# Mutating a minibinder against an Endozoicomonas atrinae protein

The target is a prephenate dehydratase domain-containing protein from Endozoicomonas atrinae.

Target sequence: MSPYANLKVAHGVKLYGDGNNLELNFCGSPLNTFYQAEQNEAEAFVALRNDLVKGNLIDATVQACKVFQIRKVSAVVRLPITMCLLRTAEATAENIPLRKISSHPAALAQITGWKDKKNLIEIEDPAGTSEAARKLATNLLSNDTGAIGSAFLATLYPDLVIAEEQIQDSKDNTTLFGQLTVSRRESPVSDADARRELEATIEIAEHHLGGAFSCFI

Starting binder sequence: GKIFLSGSEGMVNRVKLSDSDNDDDIDDTPVKLSEENMESLNAFLQILIYKVLLSGSKKREKKLRRFQARFMPKEEIDKMWDDVERVVERELQ

Computed backbone of the complex, before any changes:
């Protein structure tokens, strides 16, 4: 399955006007993204679910949904979650045996088939895949270590190279993103209500893609 | 229109997708994004490519590819367009 093949867009819906200039603003959290989108009468683009996270909903987006209500979903996109083995260029050039791997615990849990019988020492990094890669690239991890994460980390850290690609257990795991119109609630709702509403919104959006589901919210 | 993406704060990036022949103040400077921002951008680019393919506009395609070149190598751009084109073709059957 191609990482870019899971796009669903409502047919007949024009997501952007003809010839309009687009301005892309990265806002940190989903909460600030929703705030900026509403303030500018614009749409927000945020992650909604991640198949690797317990409960699957993106917690930061849930927190934003306590304060903002989703009024419309214009599109949803699935992005496959992929894992690569990253090594220092030095380790690759010198054929240093792989002894250790480092990454976020959730990423390490998704490469069980690949790591089987390799007898690797696992160094968990709760700060994430990018932090493990940074430590490797800056020699805070020994060069018999590989970092586990996306291929983009080799672009972010030029001292790292991709030693193996597509080592994740399942190619069906995805992050789901949504293009949303939001408005601030009169009063925040509970965590449980926000989760319930977000889950229902996702279900409706995925079920009704190809129709006029945007009028539903 | 404006789109606000989650991810590390910073970088306001403008892309013009008009059918105009004028190359206004187009900035080709390569942009380095965090992994989180690149993931969000990669997902959002699929929506943009989908819209451009439905429009049939070669001028918009050229402009969007030029914008993508600030963030990713040509091989990745070509693959993304091919993949979204296959999605569009399946949906038009």

All structures and binding effects described here are computed, not measured.

## Mutant 1: F4K

Phe4, in the binder's first strand, lies against target Asn25, Cys27, Gln36, Ala37, Asn40 and Ala42, and its backbone hydrogen-bonds to Glu43 and Phe45. Versus the starting design, F4K is predicted to bind about equally well. Lys4 keeps all these contacts, so a long aliphatic stem can probably replace the ring on this partly polar surface. Phe4 stays.

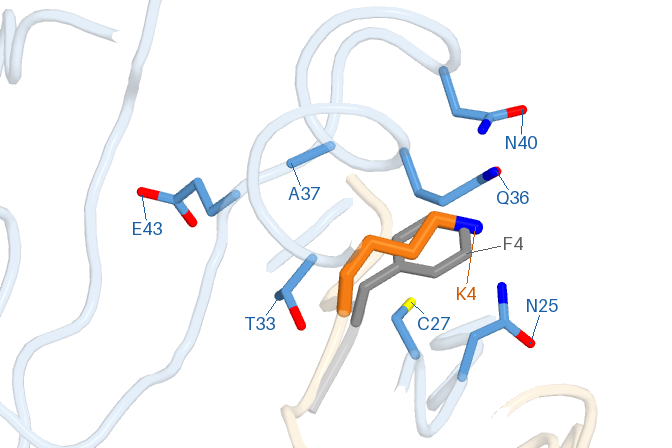
F4K, with the old side chain gray, the new one orange, and target Asn25, Cys27, Thr33, Gln36, Ala37, Asn40 and Glu43 blue. Only one of the repeated predictions is pictured each time, with dashes for its possible hydrogen bonds; the text follows the consensus of the predictions, so the two can differ.

## Mutant 2: K79W

Lys79, in the binder's third helix, has no consistent contact with the target. The K79W mutant's predicted grip is no tighter or looser than before. Trp79 only grazes target Ser2, apparently burying too little of its ring to help. Lys79 stays.

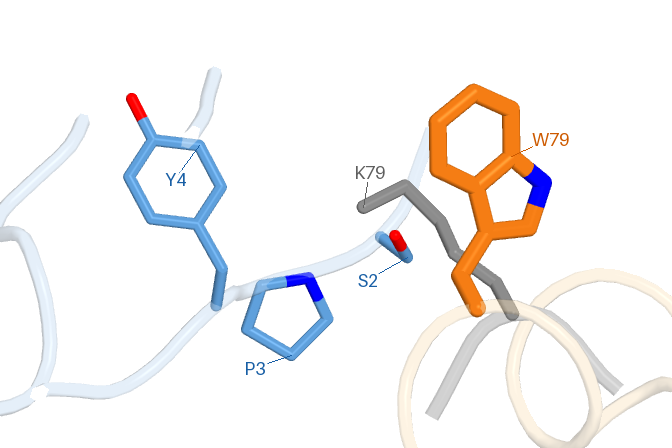
K79W beside target Ser2, Pro3 and Tyr4.

## Mutant 3: M38P and S40A

In the binder's first helix, Met38 rests against target Phe152, and Ser40 brushes Phe45 and Phe177. With M38P and S40A, predicted binding weakens sharply. Both new residues keep those contacts, but nearby binder Glu35 loses target Thr129, Ser150 and Leu153. Proline may distort the helix, though the pairing prevents assigning blame. Both mutations are dropped.

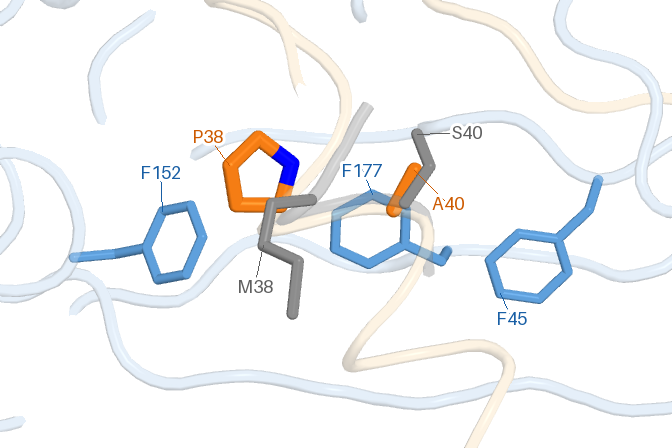
S40A and M38P with target Phe45, Phe152 and Phe177.

## Mutant 4: G7L and L17N

Both positions are in binder loops. Gly7 makes a backbone hydrogen bond to target Gly28, and Leu17 touches target Leu22. Versus the best design so far, this mutant is predicted to bind far worse.

Leu7 adds contact with target Phe26, and Asn17 adds a backbone bond to Leu22, while binder Gly1, Leu5 and Glu9 lose contacts. The first loop may need glycine's flexibility, or Leu22 may prefer a nonpolar neighbor. Neither mutation is kept.

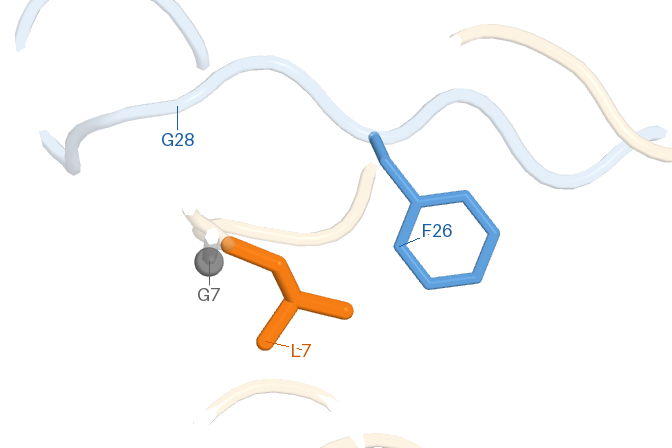
G7L beside target Phe26 and Gly28.

## Mutant 5: M11K and N37D

Met11, in the binder's second strand, skims target Leu24, Asn25 and Phe26. Asn37, in the first helix, sits against Phe26. The mutant's modelled grip is tighter than before.

Lys11 only brushes Phe26, and Asp37 still rests against it. Binder Leu17, Leu41 and Leu48 pick up target Tyr16, Phe26 and Leu15, respectively, while other contacts lapse. These shifts offer no clear explanation. Both mutations are carried forward.

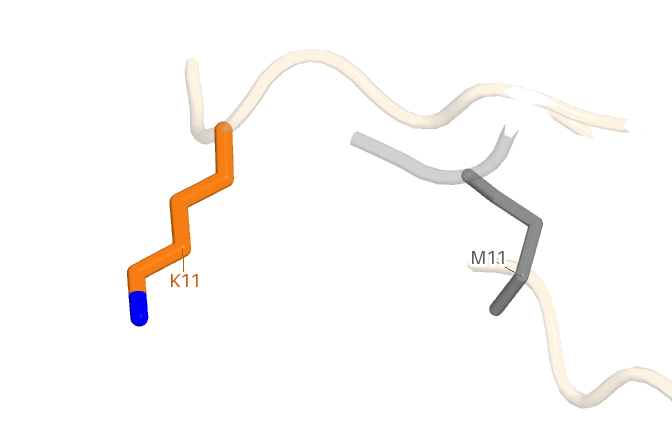
M11K, with the old binder superposed on the new pose and no target residue near enough to draw.

## Mutant 6: S18D

Ser18, in a binder loop, lightly touches target Tyr16 and Asn21. With S18D, predicted binding holds steady. Asp18 merely grazes target Gly19, and gains and losses elsewhere seem to cancel. The new charge finds no evident partner, and Ser18 stays.

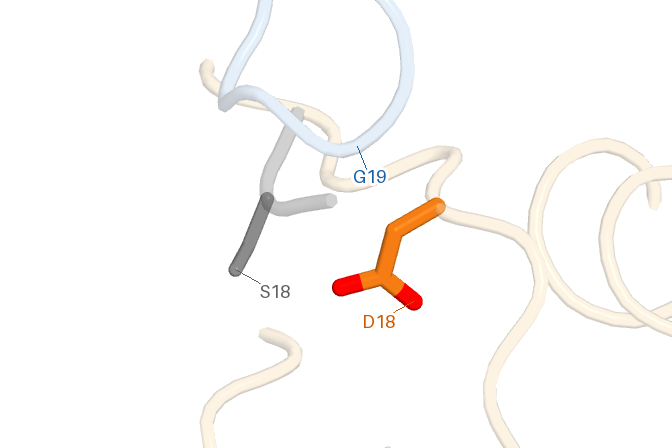
S18D near target Gly19, with the old binder superposed on the new pose.

## Mutant 7: I3P and E35A

Binder Ile3 pairs its strand backbone with target Glu23 and Asn25. Glu35, in the first helix, hydrogen-bonds to target Thr129 and Ser150 and lies against Phe152 and Leu153. Versus the best design so far, this mutant is predicted to bind much worse.

Pro3 has no stable contact, binder Gly1 loses its backbone bonds too, and Ala35 scarcely reaches target Ser130, Leu153 and Leu156. Proline lacks the amide hydrogen needed for strand pairing, and alanine covers little surface, so either could contribute. Both are dropped.

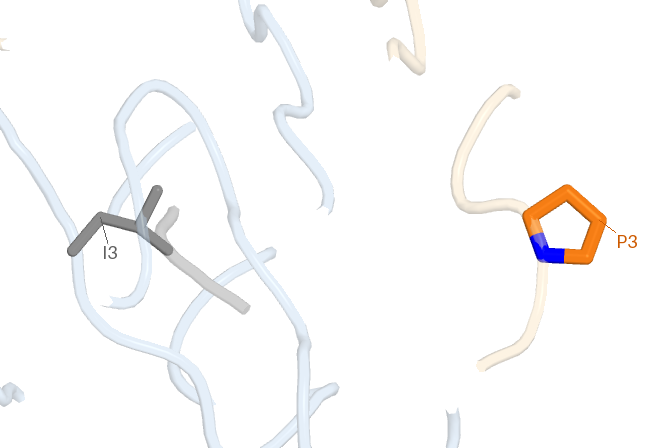
I3P, with the old binder superposed on the new pose and no target residue near enough to draw.

## Mutant 8: A43V and D83Y

Ala43, in the binder's first helix, faces target Phe45 and Phe177. Asp83, in the third helix, touches target Pro3 and Tyr4. The mutant's predicted grip is far looser than before. The complex cannot be modelled reliably, so the new contacts are unknown. Either larger side chain might crowd the interface, and neither is kept.

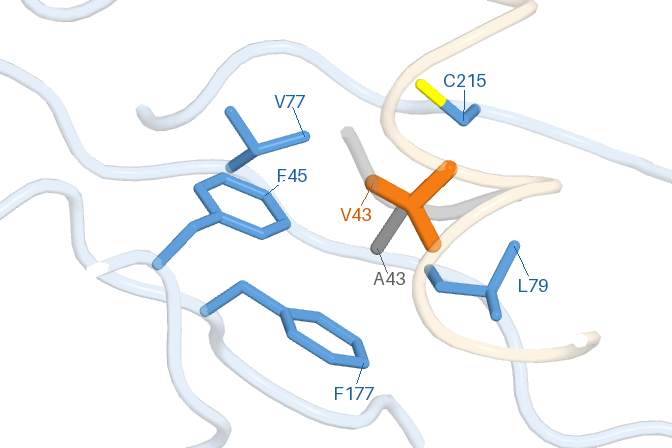
A43V with target Phe45, Val77, Leu79, Phe177 and Cys215.

## Mutant 9: N13L

Asn13, in the binder's second strand, touches target Phe26 and hydrogen-bonds to its backbone. With N13L, predicted binding improves.

Leu13 contacts both Leu24 and Phe26 of the target, and its backbone now bonds to Leu24. Binder Gly10 and Lys11 take over the pairing with Phe26. Leucine probably suits this hydrophobic pair better than an amide does, and may help align the strand. N13L is carried forward.

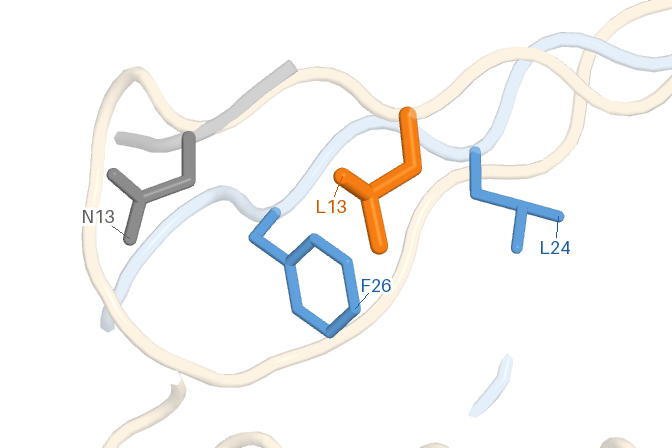
N13L with target Leu24 and Phe26, the old binder superposed on the new pose.

## Mutant 10: K16N

Lys16, in the binder's second strand, makes glancing contact with target Asn20 and Asn21. Versus the best design so far, K16N is predicted to bind about as well. Asn16 touches the same residues just as lightly, suggesting that the charge matters little here. Lys16 stays.

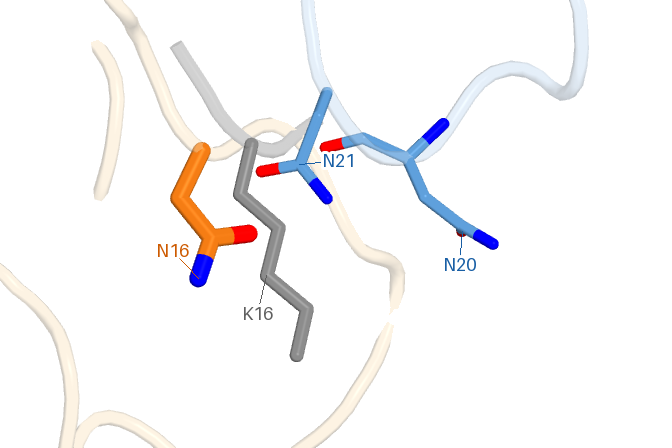
K16N beside target Asn20 and Asn21.

## Mutant 11: A43V and R60E

Binder Ala43 now nestles against target Phe45, Leu79 and Phe177. Arg60, in the second helix, touches target Leu15. The mutant's computed grip is much looser than before.

Val43 also reaches target Val77, and Glu60 trades Leu15 for a hydrogen bond to Asn20. However, binder Ile3 loses target Glu43 and Gln179, and Ser6 loses its backbone bond to Phe45. Both mutants containing A43V fare badly, which suggests that valine wedges the surfaces apart, although it is never tested alone. Both mutations are dropped.

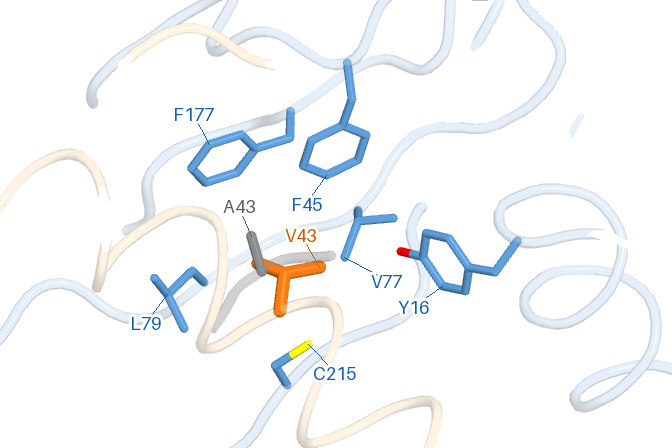
A43V with target Tyr16, Phe45, Val77, Leu79, Phe177 and Cys215.

## Mutant 12: R60V and V87L

Binder Arg60 rests against target Leu15, while Val87, in the third helix, has no lasting target contact. With R60V and V87L, predicted binding is essentially unchanged. Val60 preserves the Leu15 contact, and Leu87 just reaches target Phe213. Arginine's positive charge thus appears dispensable. Neither mutation is kept.

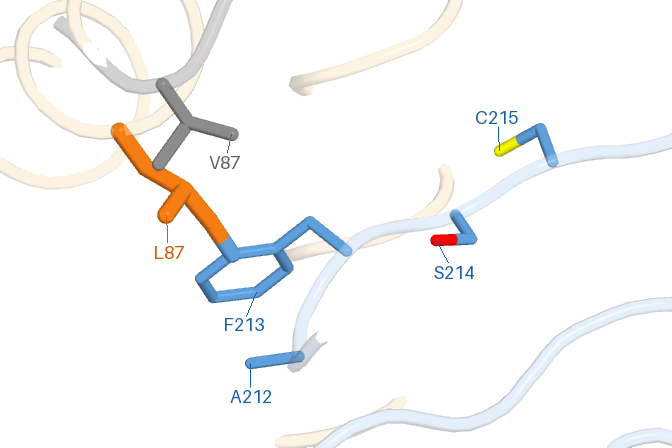
V87L near target Ala212, Phe213, Ser214 and Cys215.

## Mutant 13: E35L and S40I

In the binder's first helix, Glu35 hydrogen-bonds to target Ser150 and touches Phe152 and Leu153. Ser40 only skims target Phe26, Phe45 and Phe177. Versus the best design so far, this mutant is predicted to bind better.

Leu35 gives up the hydrogen bond but covers target Ser130, Phe152, Leu153 and Leu156, while Ile40 settles against Phe45 and Phe177. Both sites are largely nonpolar, so added hydrophobic burial is the likely reason, with each mutation's share unknown. Both are carried forward.

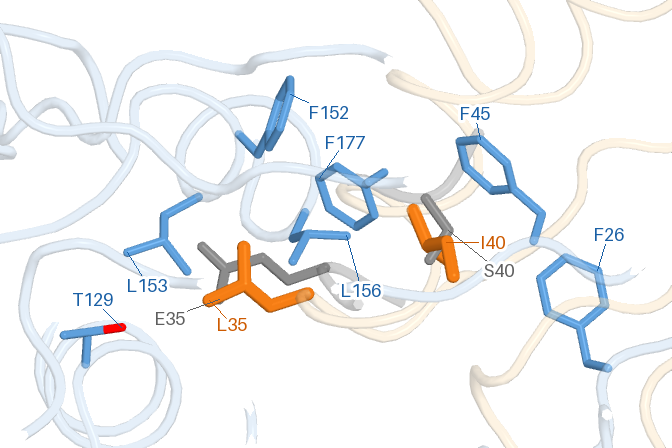
E35L and S40I with target Phe26, Phe45, Thr129, Phe152, Leu153, Leu156 and Phe177.

## Mutant 14: L5I and L48F

Leu5, in the binder's first strand, contacts target Leu24, Phe26 and Phe45 and pairs with the backbone of Asn25 and Cys27. Leu48, in the first helix, touches target Tyr16 and Leu22. The mutant's predicted grip is looser than before.

Ile5 keeps the same partners, while Phe48 exchanges Tyr16 for Leu15. Binder Lys51 loses its hold on target Lys14, and Val15 loses Leu24. The bulkier ring may displace its neighbors, but isoleucine's different shape could also matter. Both are dropped.

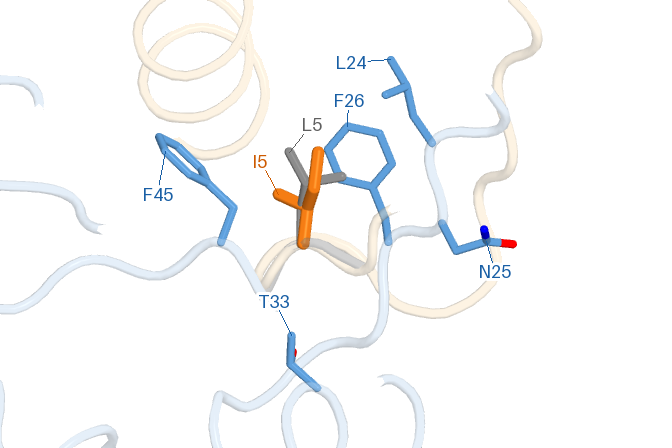
L5I with target Leu24, Asn25, Phe26, Thr33 and Phe45.

## Mutant 15: K2G

Lys2, in the binder's first strand, lies against target Glu23. With K2G, predicted binding holds steady. Gly2 has only faint contact with target Leu22, Glu23, Asn25 and Ala42, so the lysine side chain seems to add little. Lys2 stays.

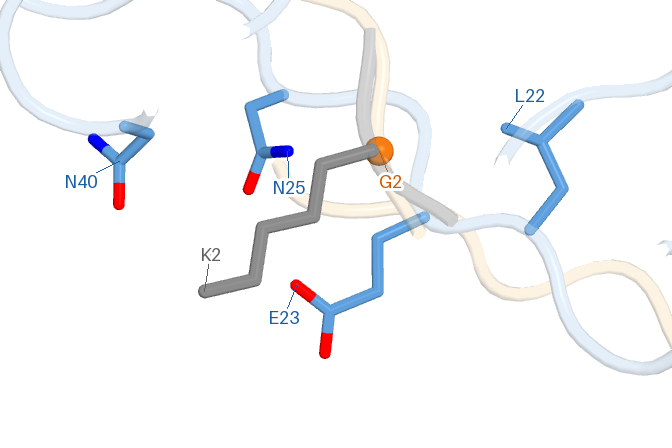
K2G with target Leu22, Glu23, Asn25 and Asn40.

## The final design

The overall best is mutant 13, carrying M11K, N13L, E35L, N37D and S40I. It is predicted to bind far better than the starting design, with a confidently modelled interface.

Final binder sequence: GKIFLSGSEGKVLRVKLSDSDNDDDIDDTPVKLSLEDMEILNAFLQILIYKVLLSGSKKREKKLRRFQARFMPKEEIDKMWDDVERVVERELQ

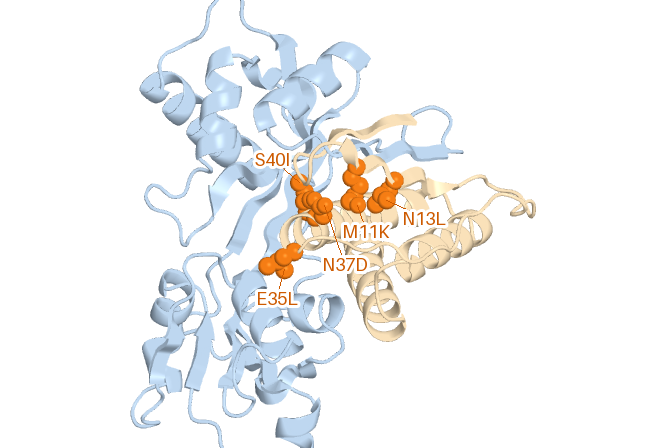
The final complex, with the target pale blue, the binder pale orange and the mutated side chains as orange spheres.

## What this target wants from a binder

The predictions favor backbone pairing combined with well-fitted hydrophobic side chains. The binder's first strand pairs with target Glu23, Asn25, Cys27, Glu43 and Phe45, and its second with Leu22, Leu24 and Phe26. Binder Ile3, Leu5 and Leu13 cover target Leu24 and its neighbors, with leucine at position 13 the only gain isolated by a single mutation.

Along the binder's first helix, the models favor sizable aliphatic residues at 35, facing target Phe152, Leu153 and Leu156, and at 40, facing Phe45 and Phe177. Position 43 appears to need a small side chain, while Phe44, Ile47 and Leu48 extend the nonpolar face. Lys11 and Asp37 are favored together, for unclear reasons. Binder positions 2, 4, 16, 18, 79 and 87 tolerate the replacements tried, and 60 accepts valine.

The predictions argue against proline in the pairing strand or first helix, against replacing Gly7 and Leu17 together, and against added bulk at 43 or 48. These warnings all come from double mutants, so the individual causes remain inferences.